Nanobody swaps against human ELP6

An arginine stands on a strand of human Elongator complex protein 6 (ELP6), placing a positive charge beside hydrophobic isoleucine and leucine side chains.

Target sequence: MFVELNNLLNTTPDRAEQGKLTLLCDAKTDGSFLVHHFLSFYLKANCKVCFVALIQSFSHYSIVGQKLGVSLTMARERGQLVFLEGLKSAVDVVFQAQKEPHPLQFLREANAGNLKPLFEFVREALKPVDSGEARWTYPVLLVDDLSVLLSLGMGAVAVLDFIHYCRATVCWELKGNMVVLVHDSGDAEDEENDILLNGLSHQSHLILRAEGLATGFCRDVHGQLRILWRRPSQPAVHRDQSFTYQYKIQDKSVSFFAKGMSPAVL

Starting nanobody: QVQLVESGGGLVQAGGSLRLSCAASGLTFSRYAMAWFRRAPGKEREFVAAISRSGGYTFYTDSVKGRFTISRDHAKNTVSLQMNSLRPEDTAVYYCAAGESGFYLSTPSEYDYWGQGTRVTVSA

Predicted structure:
Amino acid sequence: MFVELNNLLNTTPDRAEQGKLTLLCDAKTDGSFLVHHFLSFYLKANCKVCFVALIQSFSHYSIVGQKLGVSLTMARERGQLVFLEGLKSAVDVVFQAQKEPHPLQFLREANAGNLKPLFEFVREALKPVDSGEARWTYPVLLVDDLSVLLSLGMGAVAVLDFIHYCRATVCWELKGNMVVLVHDSGDAEDEENDILLNGLSHQSHLILRAEGLATGFCRDVHGQLRILWRRPSQPAVHRDQSFTYQYKIQDKSVSFFAKGMSPAVL
Amino acid sequence: QVQLVESGGGLVQAGGSLRLSCAASGLTFSRYAMAWFRRAPGKEREFVAAISRSGGYTFYTDSVKGRFTISRDHAKNTVSLQMNSLRPEDTAVYYCAAGESGFYLSTPSEYDYWGQGTRVTVSA
């Protein structure tokens, strides 16, 4: 996890709020460092983690996780991490001679809108153990990334429904957390991306948006991070506040430079 | 030079209807989410309705759901707010806003450009 990001979010693994959806998005830049941050953060928080990785391999996350002070191999072996490797599984699911149930079976179906098997996988991975003593602090779902589902022919409404069912189970029933990544295509004619981004933003407690710089690239600044707090309850001081920072990604850390706080409502 | 110009405000009796319009110029309209905010006398500006840059997503504050409809016309570079079943509590100056980020629809700080406002008065 990145200590400087924890400072910006005023949180640590032992103090994180529960029952929340965090939306990660990027525009004209690669925001995947945010996924690595939250994966290592929740593993260090002793959470039960279900990670739906739709593009990158387990090896990819394991290499980066090592740099951030977590062993994904050990987390998986001890039952803390349930990892679904979408790309590796996609070949097996699509070319399977017999139709076995699979979380990703929507890849072989003519109707690509059915995400119920994936939801059932998440629910099973994160359901409480029947022992009298909790082994994990709380459940967490991470998805990297939901834009892949759109690219595979799912509609934005189907993806939003999937997230709603996950929120009802993981956030509301189990008091856990969710973190999802969506890419902003930057294409005004991409209605499905637009619907997905806006629909998720209104379900989210926290939004982290990594953006390319307006004036182009600088060797000492890799992008801009916008932090938006969305609050359902209303002390006016904390309602829908936005903060902007510039950042530089390094091998084991991310540095943030204050750009200023956007004014709250006026 | 970006300009947002509201029109269609006025005086109406409770239960009546008004249609607000906002003409946008000096921007690539399809790149902007559009919203209506309002400011009642003695109160802070509050969110009313928003429409995404594609028009595919709309969002309303709870007090106006089912009564107000936001729409946009890309050919005319306009956003409209159809206000039905008006109540005295809807009395305010209504502002049109435009934001390039395309989401965070209820947050005023995400909107880059603002109109001067049009007054709506709803009498009992």
């Amino acid at each position: 996890m990145f200590v400087e990001l924890n400072n910006l979010l005023n949180t640590t693994p032992d103090r994180a709020e529960q029952g929340k959806l965090t939306l990660l998005c990027d525009a004209k830049t690669d925001g995947s460092f945010l996924v690595h941050h939250f994966l290592s953060f929740y593993l260090k928080a002793n959470c039960k983690v279900c990670f739906v990785a739709l593009i990158q391999s387990f090896s990819h996350y394991s290499i980066v996780g090592q740099k951030l002070g977590v062993s994904l191999t050990m987390a998986r072996e001890r039952g803390q991490l349930v990892f679904l490797e979408g790309l590796k599984s996609a070949v097996d699911v699509v070319f399977q001679a017999q139709k076995e149930p699979h979380p990703l079976q929507f890849l072989r179906e003519a109707n690509a809108g059915n995400l119920k098997p994936l939801f059932e996988f998440v629910r099973e991975a994160l359901k409480p153990v029947d022992s009298g003593e909790a082994r994990w602090t709380y459940p967490v779902l991470l998805v990297d990334d939901l834009s892949v589902l759109l690219s595979l022919g799912m509609g934005a409404v189907a993806v939003l429904d999937f997230i709603h069912y996950c929120r009802a189970t993981v956030c509301w029933e189990l008091k856990g957390n969710m973190v999802v990544l969506v890419h902003d295509s930057g294409d005004a004619e991409d209605e499905e991306n637009d619907i997905l981004l806006n629909g998720l933003s209104h379900q989210s407690h926290l939004i982290l948006r990594a953006e390319g710089l307006a004036t182009g690239f600088c060797r000492d600044v890799h992008g801009q991070l916008r932090i938006l707090w969305r609050r359902p309850s209303q002390p006016a001081v904390h309602r829908d506040q936005s903060f902007t920072y510039q950042y530089k990604i390094q091998d084991k850390s991310v540095s943030f430079f204050a750009k200023g706080m956007s004014p709250a409502v006026l | 030079q970006v300009q947002l110009v509201e029109s269609g405000g006025g005086l109406v009796q409770a239960g009546g209807s008004l249609r607000l319009s906002c003409a946008a110029s000096g921007l690539t309209f399809s790149r902007y989410a559009m919203a209506w905010f309002r400011r009642a006398p003695g109160k802070e500006r509050e969110f009313v309705a928003a429409i995404s840059r594609s028009g595919g997503y709309t969002f309303y504050t709870d007090s106006v759901k089912g009564r107000f409809t936001i729409s946009r016309d890309h050919a005319k570079n306009t956003v409209s707010l159809q206000m039905n079943s008006l109540r005295p509590e809807d009395t305010a100056v209504y502002y049109c806003a435009a934001g390039e980020s395309g989401f965070y629809l209820s947050t005023p700080s995400e909107y880059d450009y603002w109109g001067q406002g049009t007054r709506v008065t709803v009498s009992a």

All structures here are predicted, and each effect on binding is computed from them rather than measured. Numbering runs sequentially along each chain, not by an antibody scheme. Swaps are always in the nanobody, whose binding loops are CDR1, CDR2 and CDR3.

1. The starting nanobody has no reliable modelled placement on ELP6. What do Glu100Tyr and Leu105Met in CDR3 do? Predicted binding is unchanged and still poor. The mutant offers no trustworthy contacts either, so the start remains the current lead.

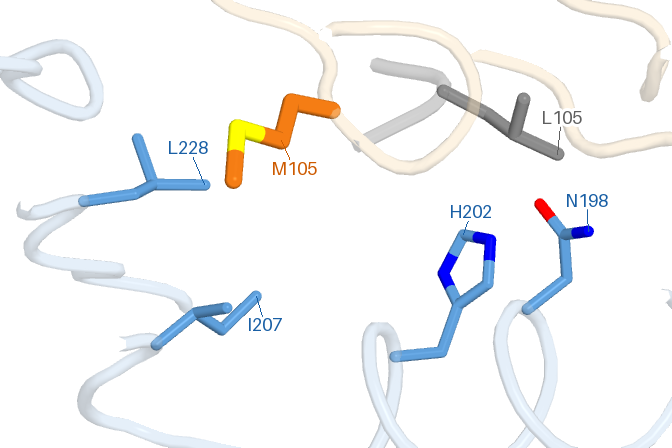
Leu105Met near target His202, Ile207 and Leu228, with the old side chain gray, the new one orange and target residues blue. Each close-up shows one of several predicted models, with close polar atoms joined by dashes; a bond that most other predictions lack is treated as absent in the text.

2. What about Ser106Thr and Thr107Ser, at CDR3 positions with no defined contacts yet? Predicted binding is stronger, and this mutant becomes the current lead. Ser107 rests against target Asp240, while Thr106 brushes Arg230 and Asp240. Moving a methyl group along the loop may help it settle, though neither swap is tested alone.

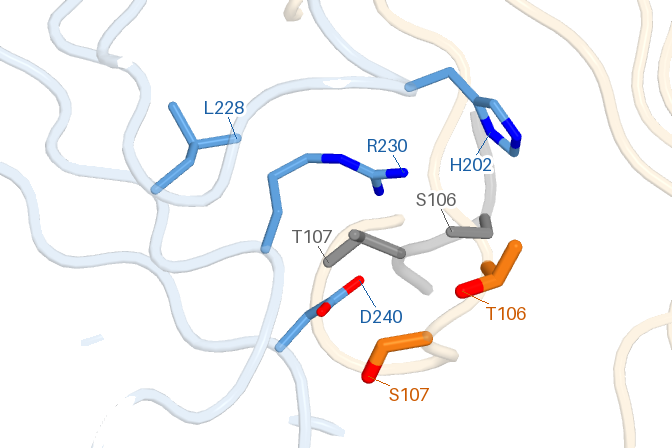
Ser106Thr and Thr107Ser near target Arg230 and Asp240.

3. In CDR2, Arg53 forms salt bridges with target Asp184 and Asp194, and Ser54 hydrogen-bonds to Asp194. CDR3's Ser109 grazes target Ser242 and Ser262. How do Arg53His, Ser54Val and Ser109Gln fare? They bring a large predicted loss and are dropped. No dependable placement remains, plausibly because histidine lacks arginine's reach and steady charge, and valine has no hydroxyl.

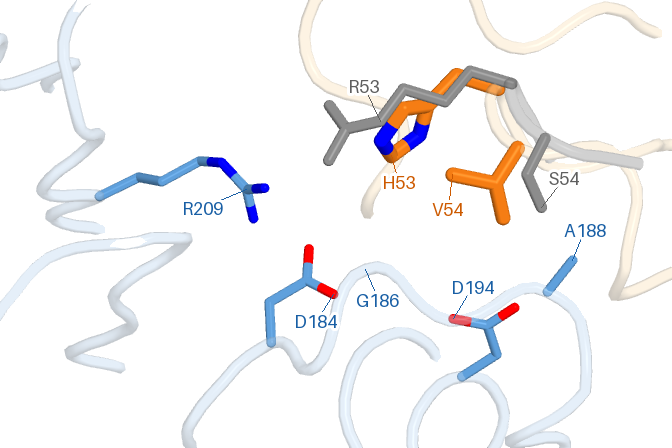
Arg53His and Ser54Val near target Asp184 and Asp194, with the old binder overlaid on the new pose.

4. CDR1's Ser30 grazes target Ala188, while in CDR3 Gly99 has no steady partner and Phe103 lies against target Leu197, Ile207 and Arg209. What follows from Ser30Arg, Gly99Asp and Phe103Tyr? Predicted binding is weaker, so the current lead stays. Arg30 pairs with target Glu189 and Asp99 with Arg226, but Tyr103 leaves Ile207 and Ser107 leaves Asp240. Lost packing may outweigh the new salt bridges.

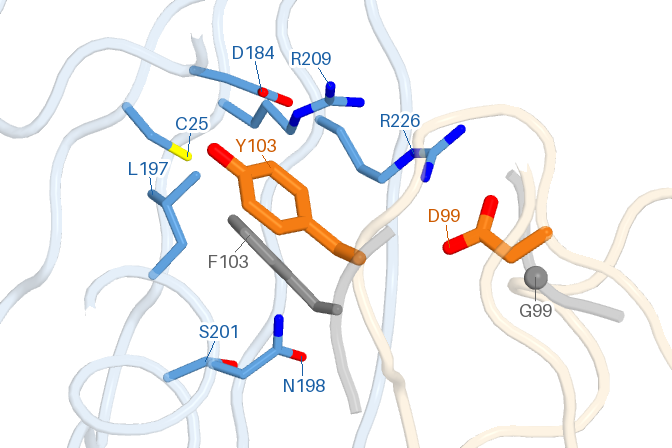
Phe103Tyr and Gly99Asp near target Leu197, Arg209 and Arg226.

5. Framework Lys65 and CDR3's Gly99 and Leu105 lack steady target contacts. Do Lys65Glu, Gly99Asp and Leu105Met matter? They are predicted to stabilize the complex and are kept. Only Met105 among them gains a contact, with target Leu228, while binder Tyr104 and Thr106 add hydrogen bonds to His202 and Asp240 respectively. Flexible methionine may suit this hydrophobic spot, although it does not rescue mutant 1.

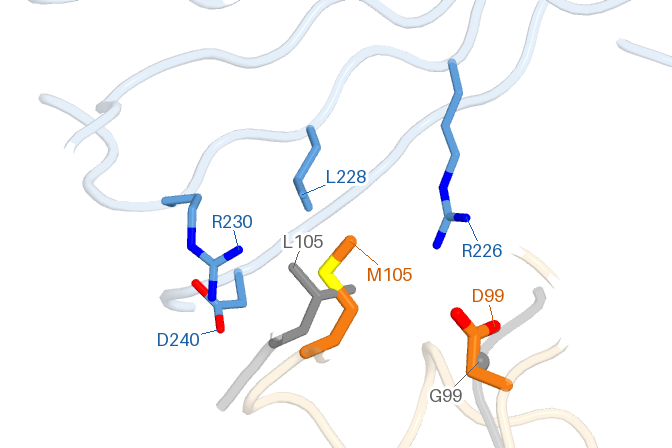
Leu105Met and Gly99Asp near target Arg226 and Leu228.

6. Binder Gly55 and Gly102 skim the target helix around Asp194, and Tyr57 covers its Asn198 and Gly199. What happens with Gly55Lys, Tyr57His and Gly102Tyr? Predicted binding is greatly reduced, and the swaps are discarded. The nanobody loses its defined placement, perhaps because bulky side chains cannot fit where glycines approach the helix.

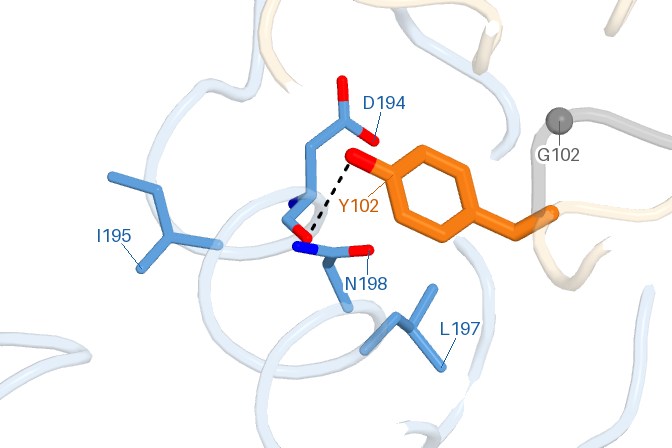
Gly102Tyr near target Asp194, Leu197 and Asn198.

7. Between binder Gly55 and Tyr57, Gly56 lightly touches target Glu191, Asp194 and Ile195. How does CDR2 take Gly55Asn, Gly56His and Tyr57Phe? The predicted loss is large, and the current lead stands. His56 and Phe57 both meet target Ile195, but the nanobody shifts and its Ser52 loses a hydrogen bond to Asp194. The loop may need backbone shapes that glycine adopts easily.

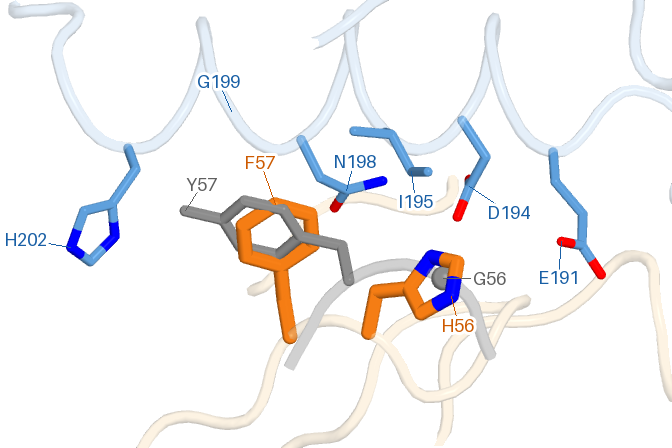
Gly56His and Tyr57Phe near target Glu191, Ile195 and Asn198.

8. What comes of Leu27Arg and Ala33Val in CDR1 with Glu100Thr and Ser109Asp in CDR3, all at positions without steady target contacts? Predicted binding is improved, making this the current lead. Thr100 grazes target Arg209, while binder Phe103 reaches target Leu23 and Glu110 meets Ser242. The benefit may be indirect, through loop shape, and no single swap can be credited.

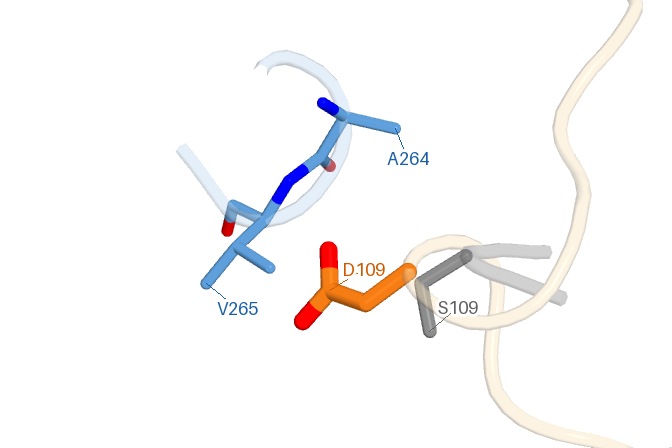
Ser109Asp near target Ala264 and Val265.

9. Binder Phe103 now nestles among target Leu23, Cys25, Leu197, Ser201, Ile207 and Arg209. What does Phe103Trp do? Predicted binding is probably weaker, so phenylalanine stays. Tryptophan reaches target Asn198 and Leu228 but leaves target Leu23, and binder Met105 loses Leu228. The larger ring may crowd its neighbor out.

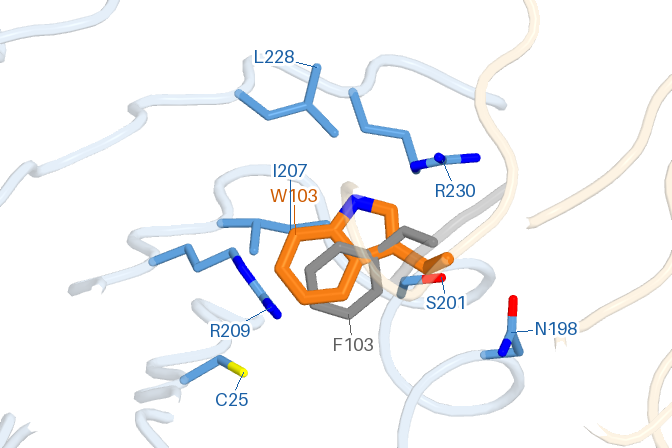
Phe103Trp near target Ile207, Arg209 and Leu228.

10. Binder Thr100 grazes target Arg209, while Arg27 and Asp109 have no steady partners. Where do Arg27Phe, Thr100Arg and Asp109Ser lead? They are predicted to destabilize the complex severely and are dropped. No reliable placement survives. Repulsion between Arg100 and target Arg209 is a plausible cause, though it is not isolated.

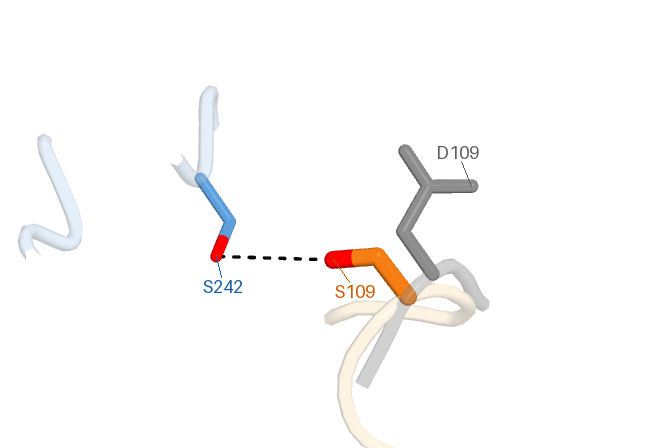
Asp109Ser near target Ser242, with the old binder overlaid on the new pose.

11. CDR2's Phe59 leans on target His202, CDR3's Ser101 hydrogen-bonds through its backbone to Arg209, and Asp109 has no partner. What results from Phe59Ser, Ser101Glu and Asp109Leu? A slight predicted loss leaves the current lead in place. Glu101 forms salt bridges with target Arg209 and Arg226 but approaches Glu211. Binder Asp99 loses the bridge it has by now made with Arg226, and Ser59 hardly reaches His202, so the costs may cancel the gains.

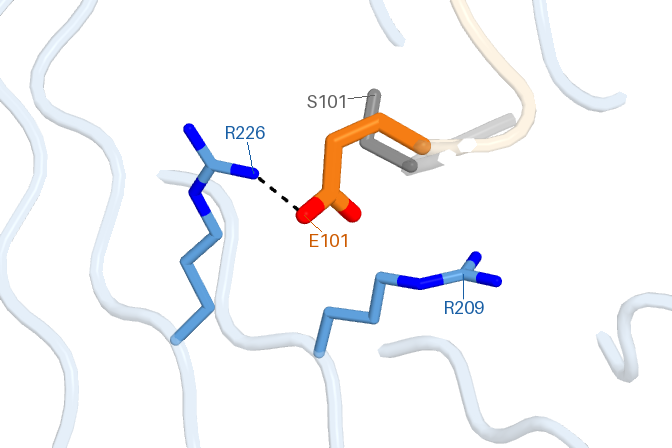
Ser101Glu near target Arg209 and Arg226.

12. Binder Met105 rests on target Leu228. How does Met105Phe compare? Predicted binding is far weaker, and methionine is retained. This swap alone abolishes reliable placement, suggesting that a rigid ring cannot fit a space that accepts methionine or leucine.

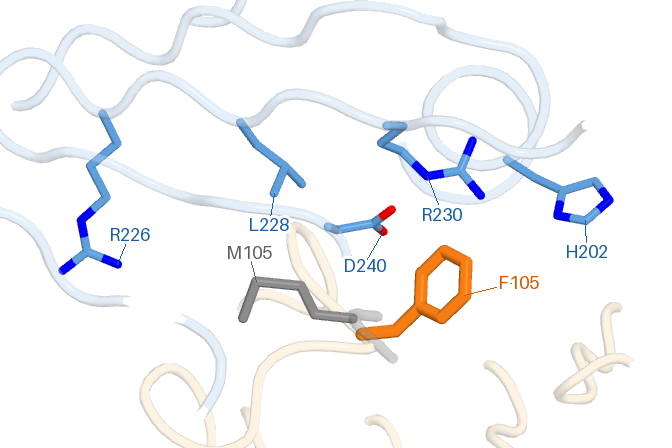
Met105Phe near target Leu228 and Arg230.

13. Binder Arg27 has no steady partner, Ser30 grazes target Ala188, Phe59 leans on His202, and Phe103 fills the patch around Ile207. What do Arg27Phe, Ser30Arg, Phe59His and Phe103Tyr yield? A slight predicted gain makes this the current lead. Arg30 forms a salt bridge with target Glu189, Tyr103 holds Ile207 and adds Leu228, and His59 only brushes His202. Arg30 and Tyr103 also appear in mutant 4, a predicted loss, so their value may depend on the surrounding residues.

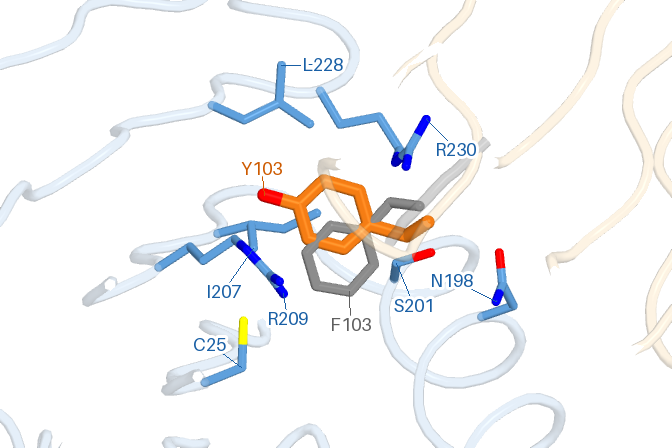
Phe103Tyr near target Ile207, Arg209 and Leu228.

14. In CDR3, Tyr104 lies against target His202 and Arg230, Thr106 hydrogen-bonds to Asp240, and Pro108 touches Arg239. What is the effect of Tyr104Thr, Thr106Arg and Pro108Ser? Predicted binding is sharply reduced, and none is kept. Thr104 bonds only to target Asn198, Arg106 sits near the like-charged Arg230, and Ser108 loses contact. Lost packing, lost hydrogen bonds and repulsion probably combine.

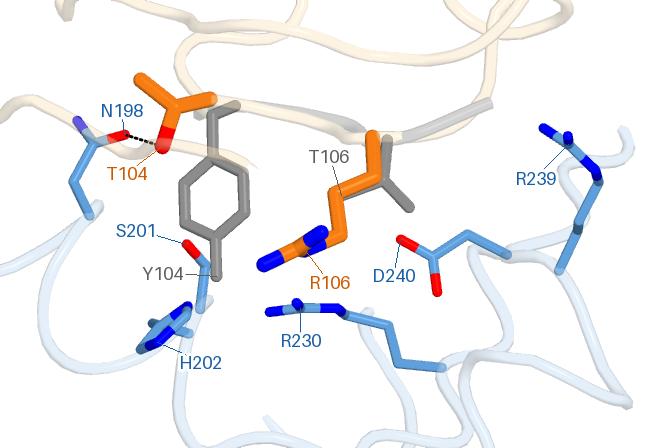
Tyr104Thr and Thr106Arg near target His202, Arg230 and Asp240.

15. The backbone of binder Ser101 bonds to target Arg209. What does Ser101Arg change? It is predicted to destabilize the complex, so serine stays. Arg101 presses against target Arg209 and Arg226, while the backbone bond and binder Asp99's bridge to Arg226 disappear. A long, positive side chain seems ill suited to this basic patch.

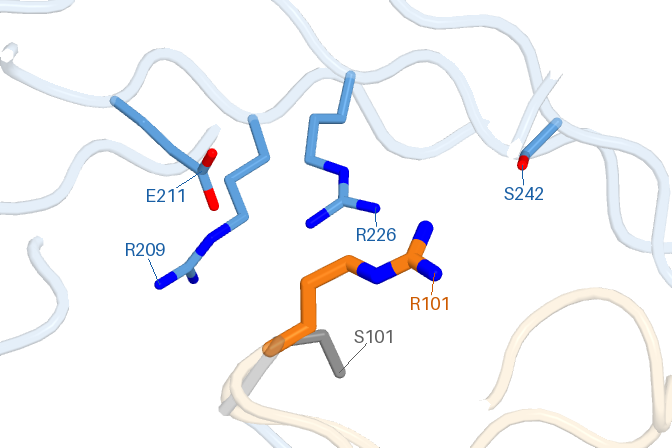
Ser101Arg near target Arg209 and Arg226.

16. Binder Asp109 has no steady target contact. Does Asp109Glu make a difference? Predicted binding is essentially unchanged, and the current lead holds. The longer Glu109 forms a salt bridge with target Arg239, but binder Asp99 loses Arg226 and Glu110 no longer packs against Ser242, apparently an even trade.

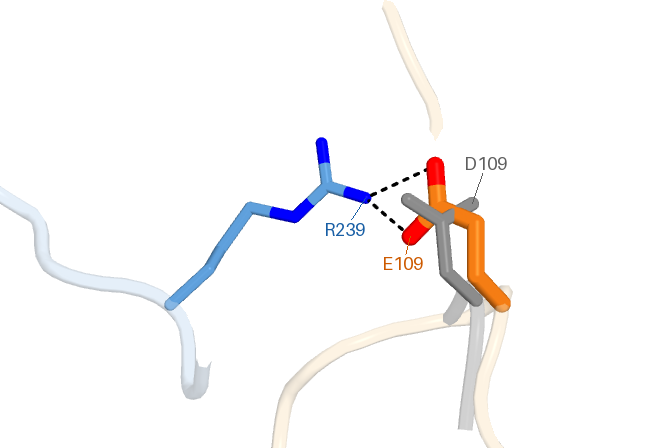
Asp109Glu near target Arg239.

The best design overall is mutant 13, which also carries swaps from mutants 2, 5 and 8. Its interface is confidently modelled, and its predicted binding is far stronger than the start's.

Final nanobody: QVQLVESGGGLVQAGGSLRLSCAASGFTFRRYVMAWFRRAPGKEREFVAAISRSGGYTHYTDSVEGRFTISRDHAKNTVSLQMNSLRPEDTAVYYCAADTSGYYMTSPDEYDYWGQGTRVTVSA

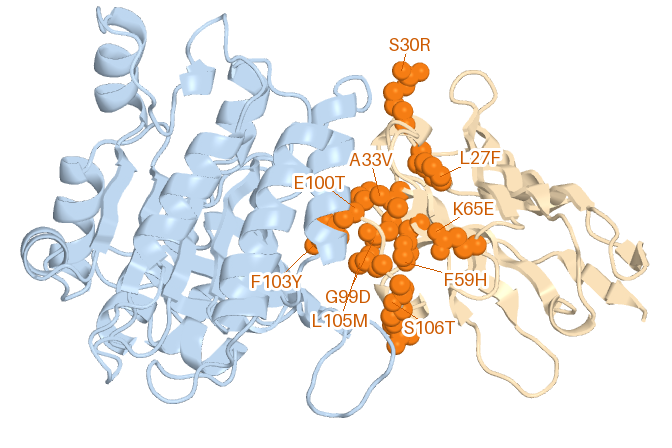
The final complex, with ELP6 pale blue, the nanobody pale orange and side chains that differ from the start as orange spheres.

In CDR2, the predictions favor Arg53 paired with target Asp184 and Asp194, flanked by small hydroxyl-bearing Ser52 and Ser54, with Tyr57 against the target helix. In CDR3, they favor phenylalanine or tyrosine at 103 on target Leu197 and Ile207, Tyr104 against His202 and Arg230, flexible Met105 on Leu228, and small polar Thr106 and Ser107 at Asp240.

They disfavor larger rings at binder position 105 and probably 103. Mutants that replace the binder's glycines at 55, 56 and 102, or put arginine at 100, 101 or 106 near the target's own arginines, all show predicted losses, though mostly alongside other swaps. New salt bridges bring no predicted gain here when they come at the expense of existing contacts.